# Mutating a helical minibinder against steroid Delta-isomerase

An exposed phenylalanine sat on a strand of the target, steroid Delta-isomerase from Polycladomyces, in a site that mixed hydrophobic and charged side chains. The binder faced this site with helices 2 and 3.

Target sequence: MMKTAKPEAPEQLVQIQLEAYNHHDLELFLSVFSPYVMVYDHPCEPIMFGIDEMREHYTRLFEENPNIHAELIQRISMGPYVIDHERITGRNEGVLELIAIYEVRDRLIQQVWYVHLS

Starting binder: SLERLRRRFRRFFRRFARFLERSGLDDRIRRRLIRFFRFLRKFLEDADDEEEFIRFFRRKVPPIEPYLRYRGVSSSLVREIISAFRALIE

This is the structural model for those sequences.
Amino acid sequence: MMKTAKPEAPEQLVQIQLEAYNHHDLELFLSVFSPYVMVYDHPCEPIMFGIDEMREHYTRLFEENPNIHAELIQRISMGPYVIDHERITGRNEGVLELIAIYEVRDRLIQQVWYVHLS
Amino acid sequence: SLERLRRRFRRFFRRFARFLERSGLDDRIRRRLIRFFRFLRKFLEDADDEEEFIRFFRRKVPPIEPYLRYRGVSSSLVREIISAFRALIE
């Protein structure tokens, strides 16, 4: 008989935020991020500092884009890192394709880097 | 101590904001640096001890330098900004 454990492994946390994103469930989405999360745009631009800025951004995003949806194309997990190739549709600005890199520590996403197609 | 460090950060903020206003920095860069400073201060207010904050600070501040250079901030101004941050935890 196999024992089932429910550790909040890095991949599980990132999956929770992706599913919450696609249901526009803001509180569940934010629940897996550190209050001190930092979000960057490649190559080195810090774009959001902490959970309050994330809350403000995603509140507006879901209100302004009621059909926004992030399709996961491919995922790589390596230690504390999860790397998602995503295609985002339903945006007012049109389709966006990106790589999102998540760093997880202490059962929370601590940092995010976005790599955009130029 | 944490309280001395917290007081230093509060006093520094006003001088830093005025310095940035007079520096000629693009408003977007200036506002982002102000947001970053506030973010550091919030962590300091919430930290359990000074060592925890210093580790956080030493991880979060260095990446600001390549950001500023990427945005074309002059080398002399970049050095001035980074030196000011580093002085906070000396």

All structures and outcomes were computed, and none was checked by experiment. Each trial mutated the best design so far, called the reference, and its mutations were carried forward only where stated.

## Trial 1: R32Y and R71K

R32 on helix 2 and R71 on helix 3 both formed salt bridges with target E45. R32 also touched target P46 and F49 and hydrogen-bonded to the P46 backbone. On this prediction, the mutations would make binding much weaker. K71 kept its bridge, while Y32 retained only packing, suggesting that a ring suited this partly polar spot poorly.

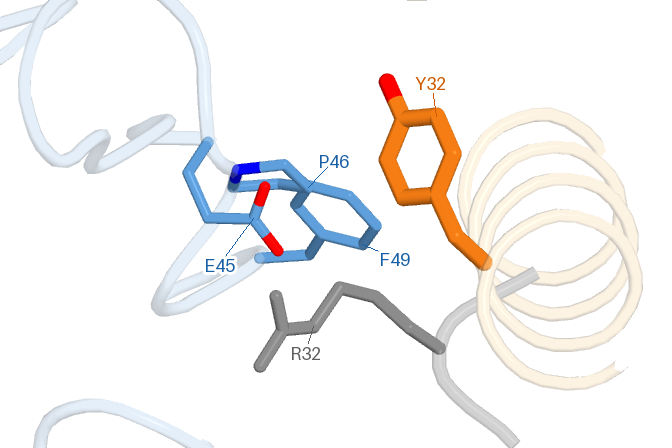
R32Y near target E45, P46 and F49, with the old side chain gray, the new one orange and target residues blue. Throughout, dashed lines are the polar contacts of just the one model drawn; some don't hold up in repeat predictions, and the text doesn't count them.

## Trial 2: F39Y and R71H

F39 on helix 2 lay against target Y36, M38, F49 and G50, while R71 paired with target E45. Given these mutations, the model expected diminished binding. Y39 added a hydrogen bond to the target Y36 backbone, and H71 replaced the salt bridge with a hydrogen bond. The lost charge pairing, or reduced packing by binder R32 and Y70, may have outweighed the gain.

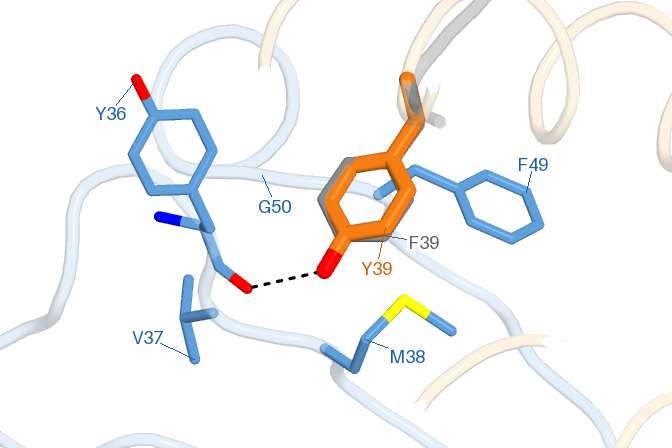
F39Y among target Y36, M38, F49 and G50.

## Trial 3: R32L and D46F

R32 engaged target E45, P46 and F49, and D46 on helix 2 hydrogen-bonded to target Y36. The pair appeared inconsequential for predicted binding. L32 kept only the packing, and F46 grazed target Y36. New contacts elsewhere, including a salt bridge from binder K42 to target D52, perhaps compensated.

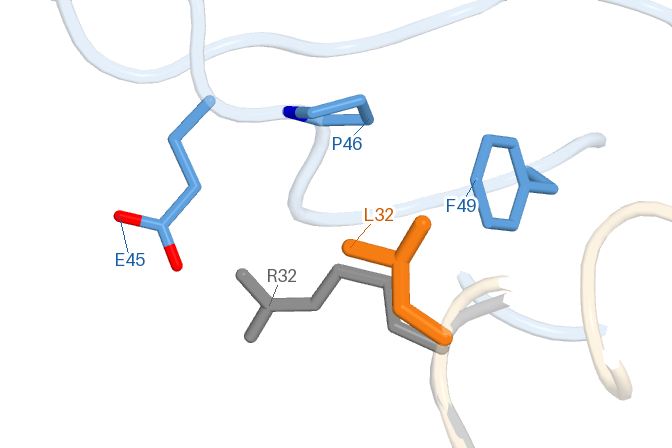
R32L beside target E45, P46 and F49.

## Trial 4: K42V and D46F

K42 on helix 2 brushed target Y36 and D52, while D46 bonded to that same tyrosine. These mutations sharply impaired modelled binding. Both new residues scarcely reached target Y36, and binder F36 lost target M38. Since D46F had been tolerated when K42 bridged to target D52, losing both polar residues may have been the problem.

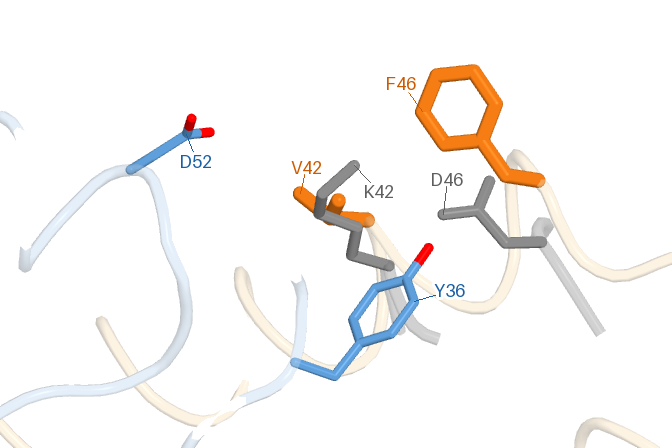
D46F and K42V near target Y36 and D52.

## Trial 5: R32Y and R35H

R32 bridged to target E45. A turn further along, R35 bridged to target E53, rested on F49 and hydrogen-bonded to the I47 backbone. On this prediction, replacing both would make binding far weaker. The binder could not be placed reliably, so no contacts were available to explain the result.

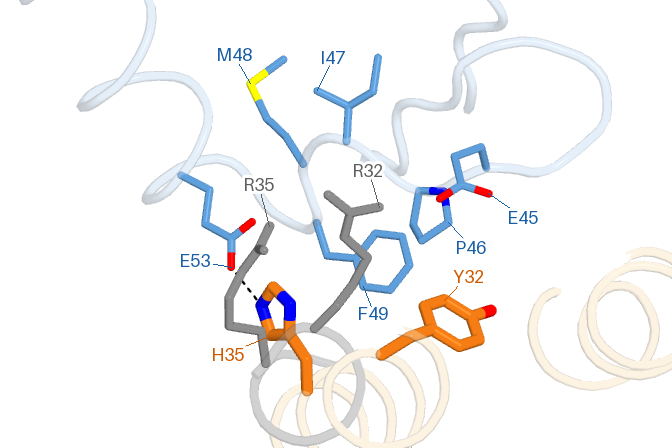
R32Y and R35H with target E45, P46, I47, F49 and E53.

## Trial 6: R35D and F39M

R35 paired with target E53, and F39 covered the patch around target M38 and F49. Given these mutations, the model expected greatly diminished binding. Again, no dependable binding geometry emerged. Repulsion between D35 and target E53 was a plausible but unconfirmed cause.

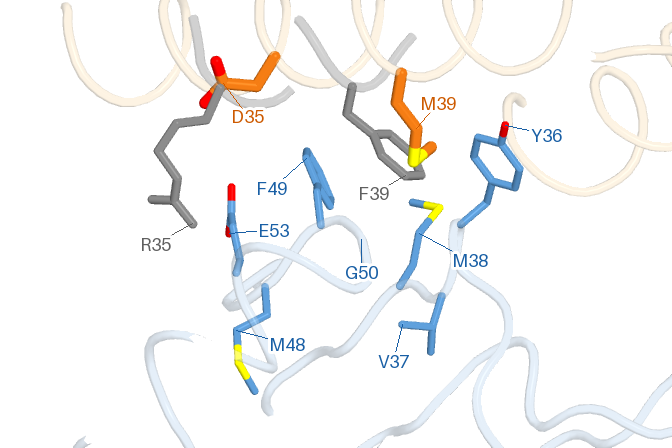
F39M and R35D with target Y36, M38, F49 and E53.

## Trial 7: R28K and R59E

R28 on helix 2 had no lasting target contact, and R59 on helix 3 sat near the similarly charged target R105. The pair appeared beneficial to predicted binding and became the reference. K28 remained unengaged, while E59 formed a salt bridge with R105. Turning repulsion into attraction probably explained the gain, despite some lost packing by binder F36 and D46.

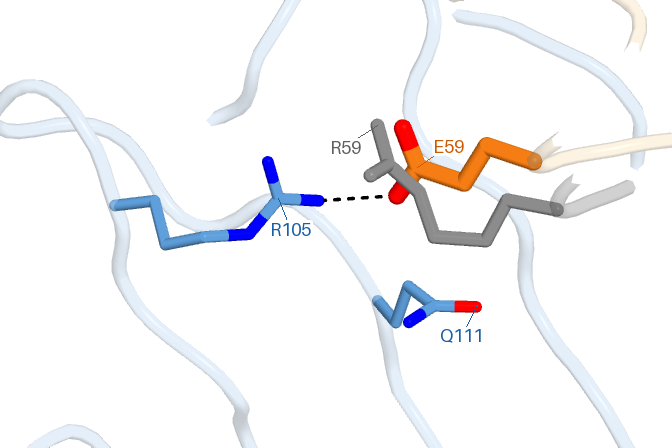
R59E near target R105 and Q111.

## Trial 8: K28D and R30F

Neither K28 nor R30, both on helix 2, touched the target consistently. Mutating them left modelled binding about where it was. F30 stayed out of the interface, and D28 came near target E45, apparently too peripherally for the like charges to matter much.

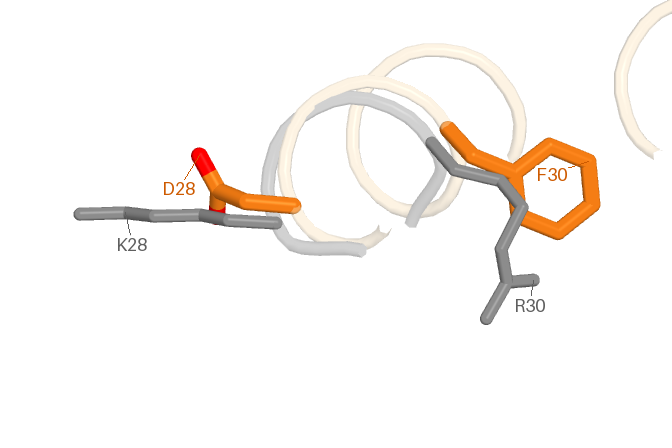
K28D and R30F, with no target residue close enough to draw.

## Trial 9: R32K and P66S

R32 held target E45, P46 and F49, while P66 on helix 3 skimmed target C44. On this prediction, the mutations would make binding stronger, and both joined the reference. K32 preserved the arginine's interactions, and S66 remained marginal. Binder P63 now reached target Y40, and binder I64 reached target F49. Removing a proline may have let helix 3 settle closer, although neither mutation was tested alone.

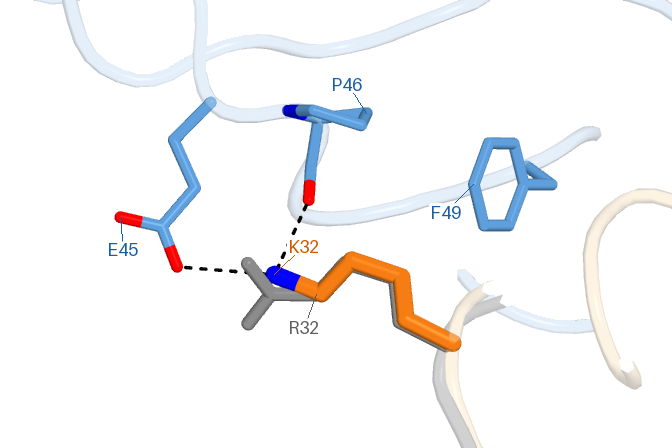
R32K beside target E45, P46 and F49.

## Trial 10: Y67F and A87S

Y67 on helix 3 leaned on target E45 and P46, whereas A87 on helix 4 lay outside the interface. Given these mutations, the model expected essentially unaltered binding. F67 kept the same contacts and S87 gained none, suggesting that the tyrosine hydroxyl was dispensable.

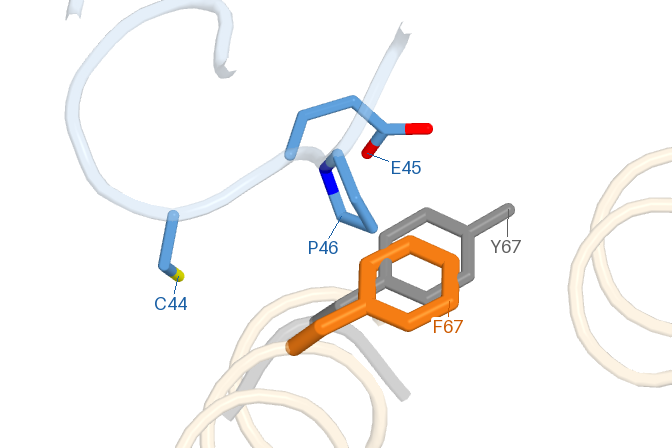
Y67F with target C44, E45 and P46.

## Trial 11: R35P and R71M

R35 engaged target I47, F49 and E53, and R71 bridged to target E45. The pair appeared highly detrimental to predicted binding. P35 retained only the F49 contact, and M71 disengaged. Losing the salt bridges and the backbone bond probably hurt, and proline may also have strained helix 2.

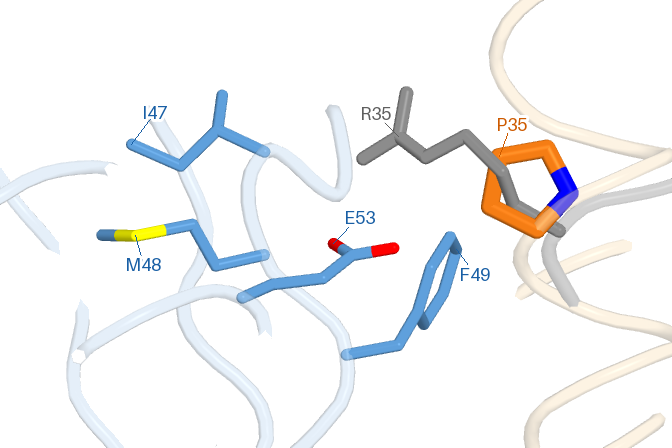
R35P near target I47, M48, F49 and E53.

## Trial 12: F39Y and Y67Q

F39 occupied the patch around target M38, and Y67 covered target E45 and P46. These mutations impaired modelled binding. Y39 again bonded to the target Y36 backbone, and Q67 extended its packing to target C44, so the contacts did not explain the decline. The cost of burying a hydroxyl at position 39 would fit both F39Y trials.

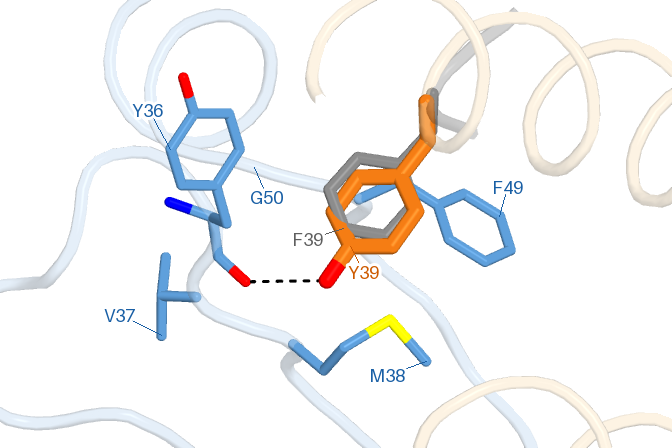
F39Y against target Y36, M38, F49 and G50.

## Trial 13: R35E and F36Y

R35 paired with target E53, and its neighbour F36 touched target F49. On this prediction, the mutations would make binding much weaker. The new tyrosine added contact with target M38, but E35 lost the backbone bond and faced E53 with a like charge. Binder K32 also lost its bridge to target E45, so poorer charge matching was the likely cause.

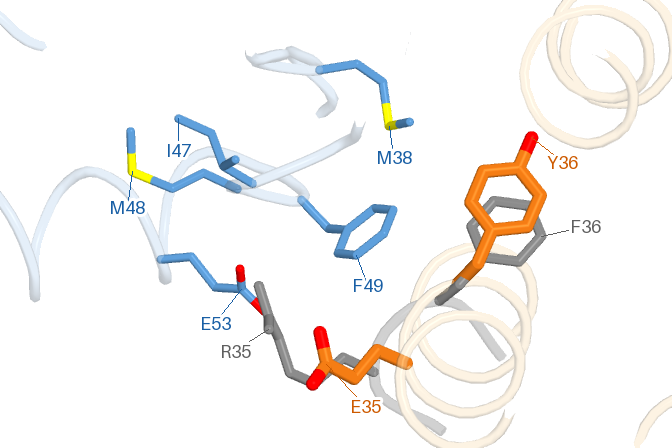
R35E and F36Y with target M38, I47, F49 and E53.

## Trial 14: F36M and R71M

F36 rested against target F49, and R71 paired with target E45. Given two methionines, the model expected diminished binding. M36 still met F49, but M71 made no stable contact, and binder P63 and I64 lost their packing. A looser hold by helix 3 could account for this.

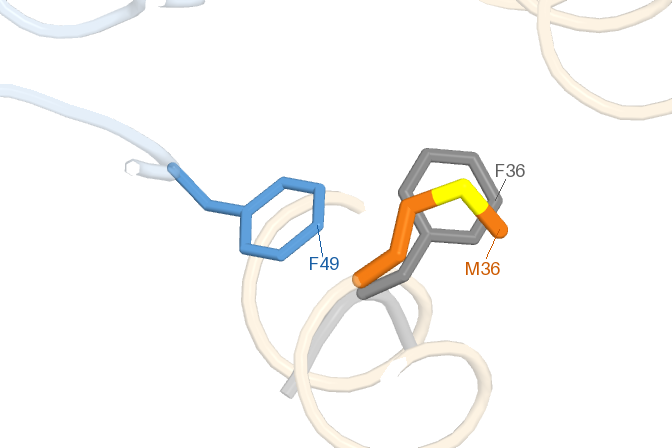
F36M beside target F49.

## Trial 15: R35K and E59D

R35 engaged target I47, F49 and E53, while E59 bridged to target R105. The pair appeared detrimental to predicted binding. K35 kept its bridge and packing but lost the I47 backbone bond, and the shorter D59 no longer held R105. Side-chain reach and geometry seemed to matter even with charge preserved.

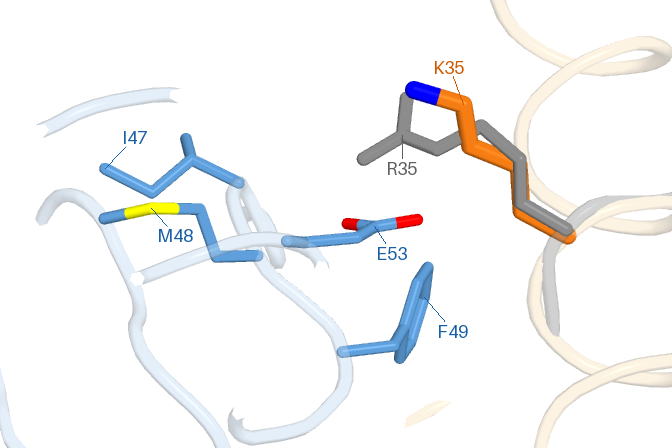
R35K near target I47, M48, F49 and E53.

## Trial 16: F43M and E59D

F43 on helix 2 contacted target Y36, and E59 paired with target R105. This pair was worth a look because it hardly moved modelled binding. M43 kept the contact, while D59 again lost its bridge. That pointed toward R35K as the larger cost in trial 15, though new bonds here, from binder K42 to target D52 and binder K60 to the target Y36 backbone, may have masked a loss.

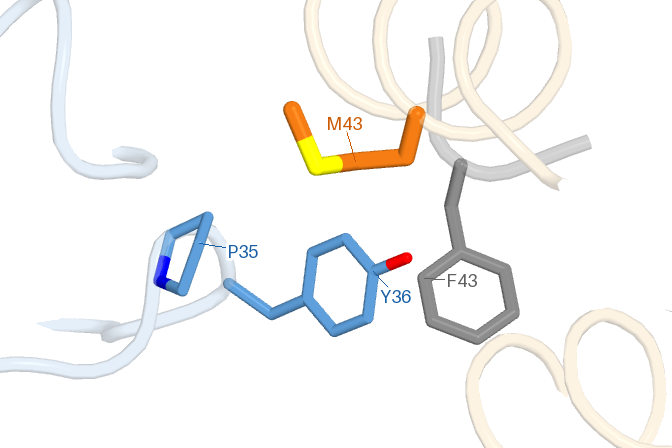
F43M with target P35 and Y36.

## Trial 17: K32Y and P63F

K32 bonded to target E45 and the P46 backbone, and P63 on helix 3 touched target Y40. On this prediction, the mutations would make binding far weaker. Y32 kept only packing, and F63 met target Q111 instead of Y40. Either bulky ring could have disturbed the fit.

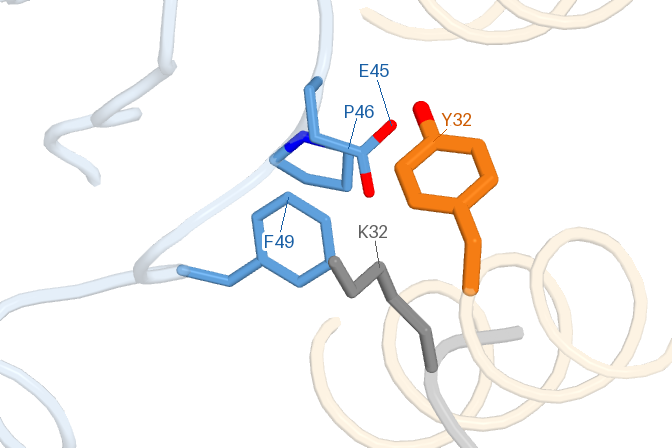
K32Y beside target E45, P46 and F49.

## Trial 18: K32F and F56Y

K32 engaged target E45, P46 and F49, while F56 on helix 3 lay against target Y36. Given these mutations, the model expected greatly diminished binding. Y56 gained a bond to the target Y36 backbone, but F32 lost the polar interactions, and binder F39, D46 and P63 each shed contact. An aromatic residue at position 32 was again the likely culprit.

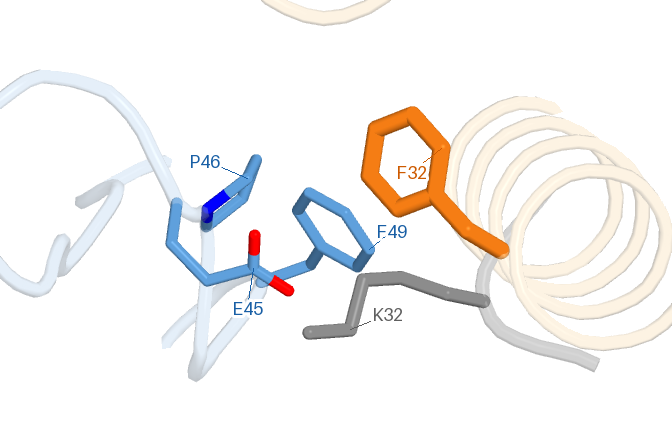
K32F near target E45, P46 and F49.

## What the predictions favored

The best design came from trial 9 and carried R28K, R32K, R59E and P66S. It was predicted to bind better than the start, with a confidently modelled interface.

Final binder: SLERLRRRFRRFFRRFARFLERSGLDDKIRRKLIRFFRFLRKFLEDADDEEEFIRFFREKVPPIESYLRYRGVSSSLVREIISAFRALIE

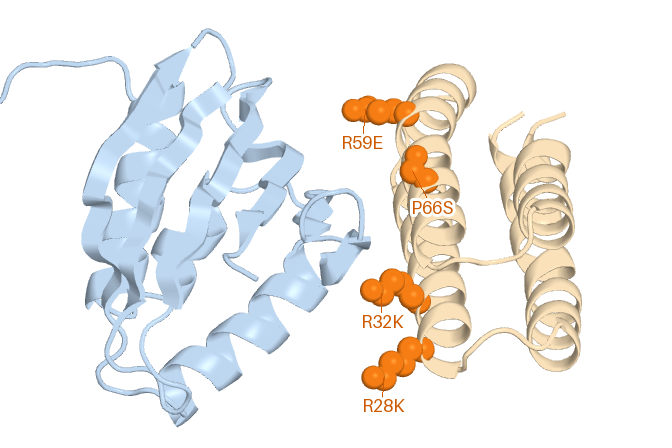
The final complex, with the target pale blue, the binder pale orange and side chains that differ from the start as orange spheres.

The predictions favored positive charges along the target's acidic stretch. Arginine suited binder position 35, where it reached target E53 and the I47 backbone, and every design that replaced it fared worse. Lysine or arginine suited position 32, and arginine position 71, both facing target E45. Opposite target R105, the preferred design had glutamate at position 59, although aspartate was tolerated in one pairing.

Binder F36 and F39 covered target F49, while F39, F43 and F56 gathered around target Y36, and P63 and I64 added packing from helix 3. Methionine was tolerated at position 43, as was phenylalanine at 67.

The predictions argued against aromatic rings at position 32, though leucine passed once, and against acids or proline at 35, tyrosine at 39, and making both 42 and 46 hydrophobic. Because all mutations came in pairs, these preferences remained inferences.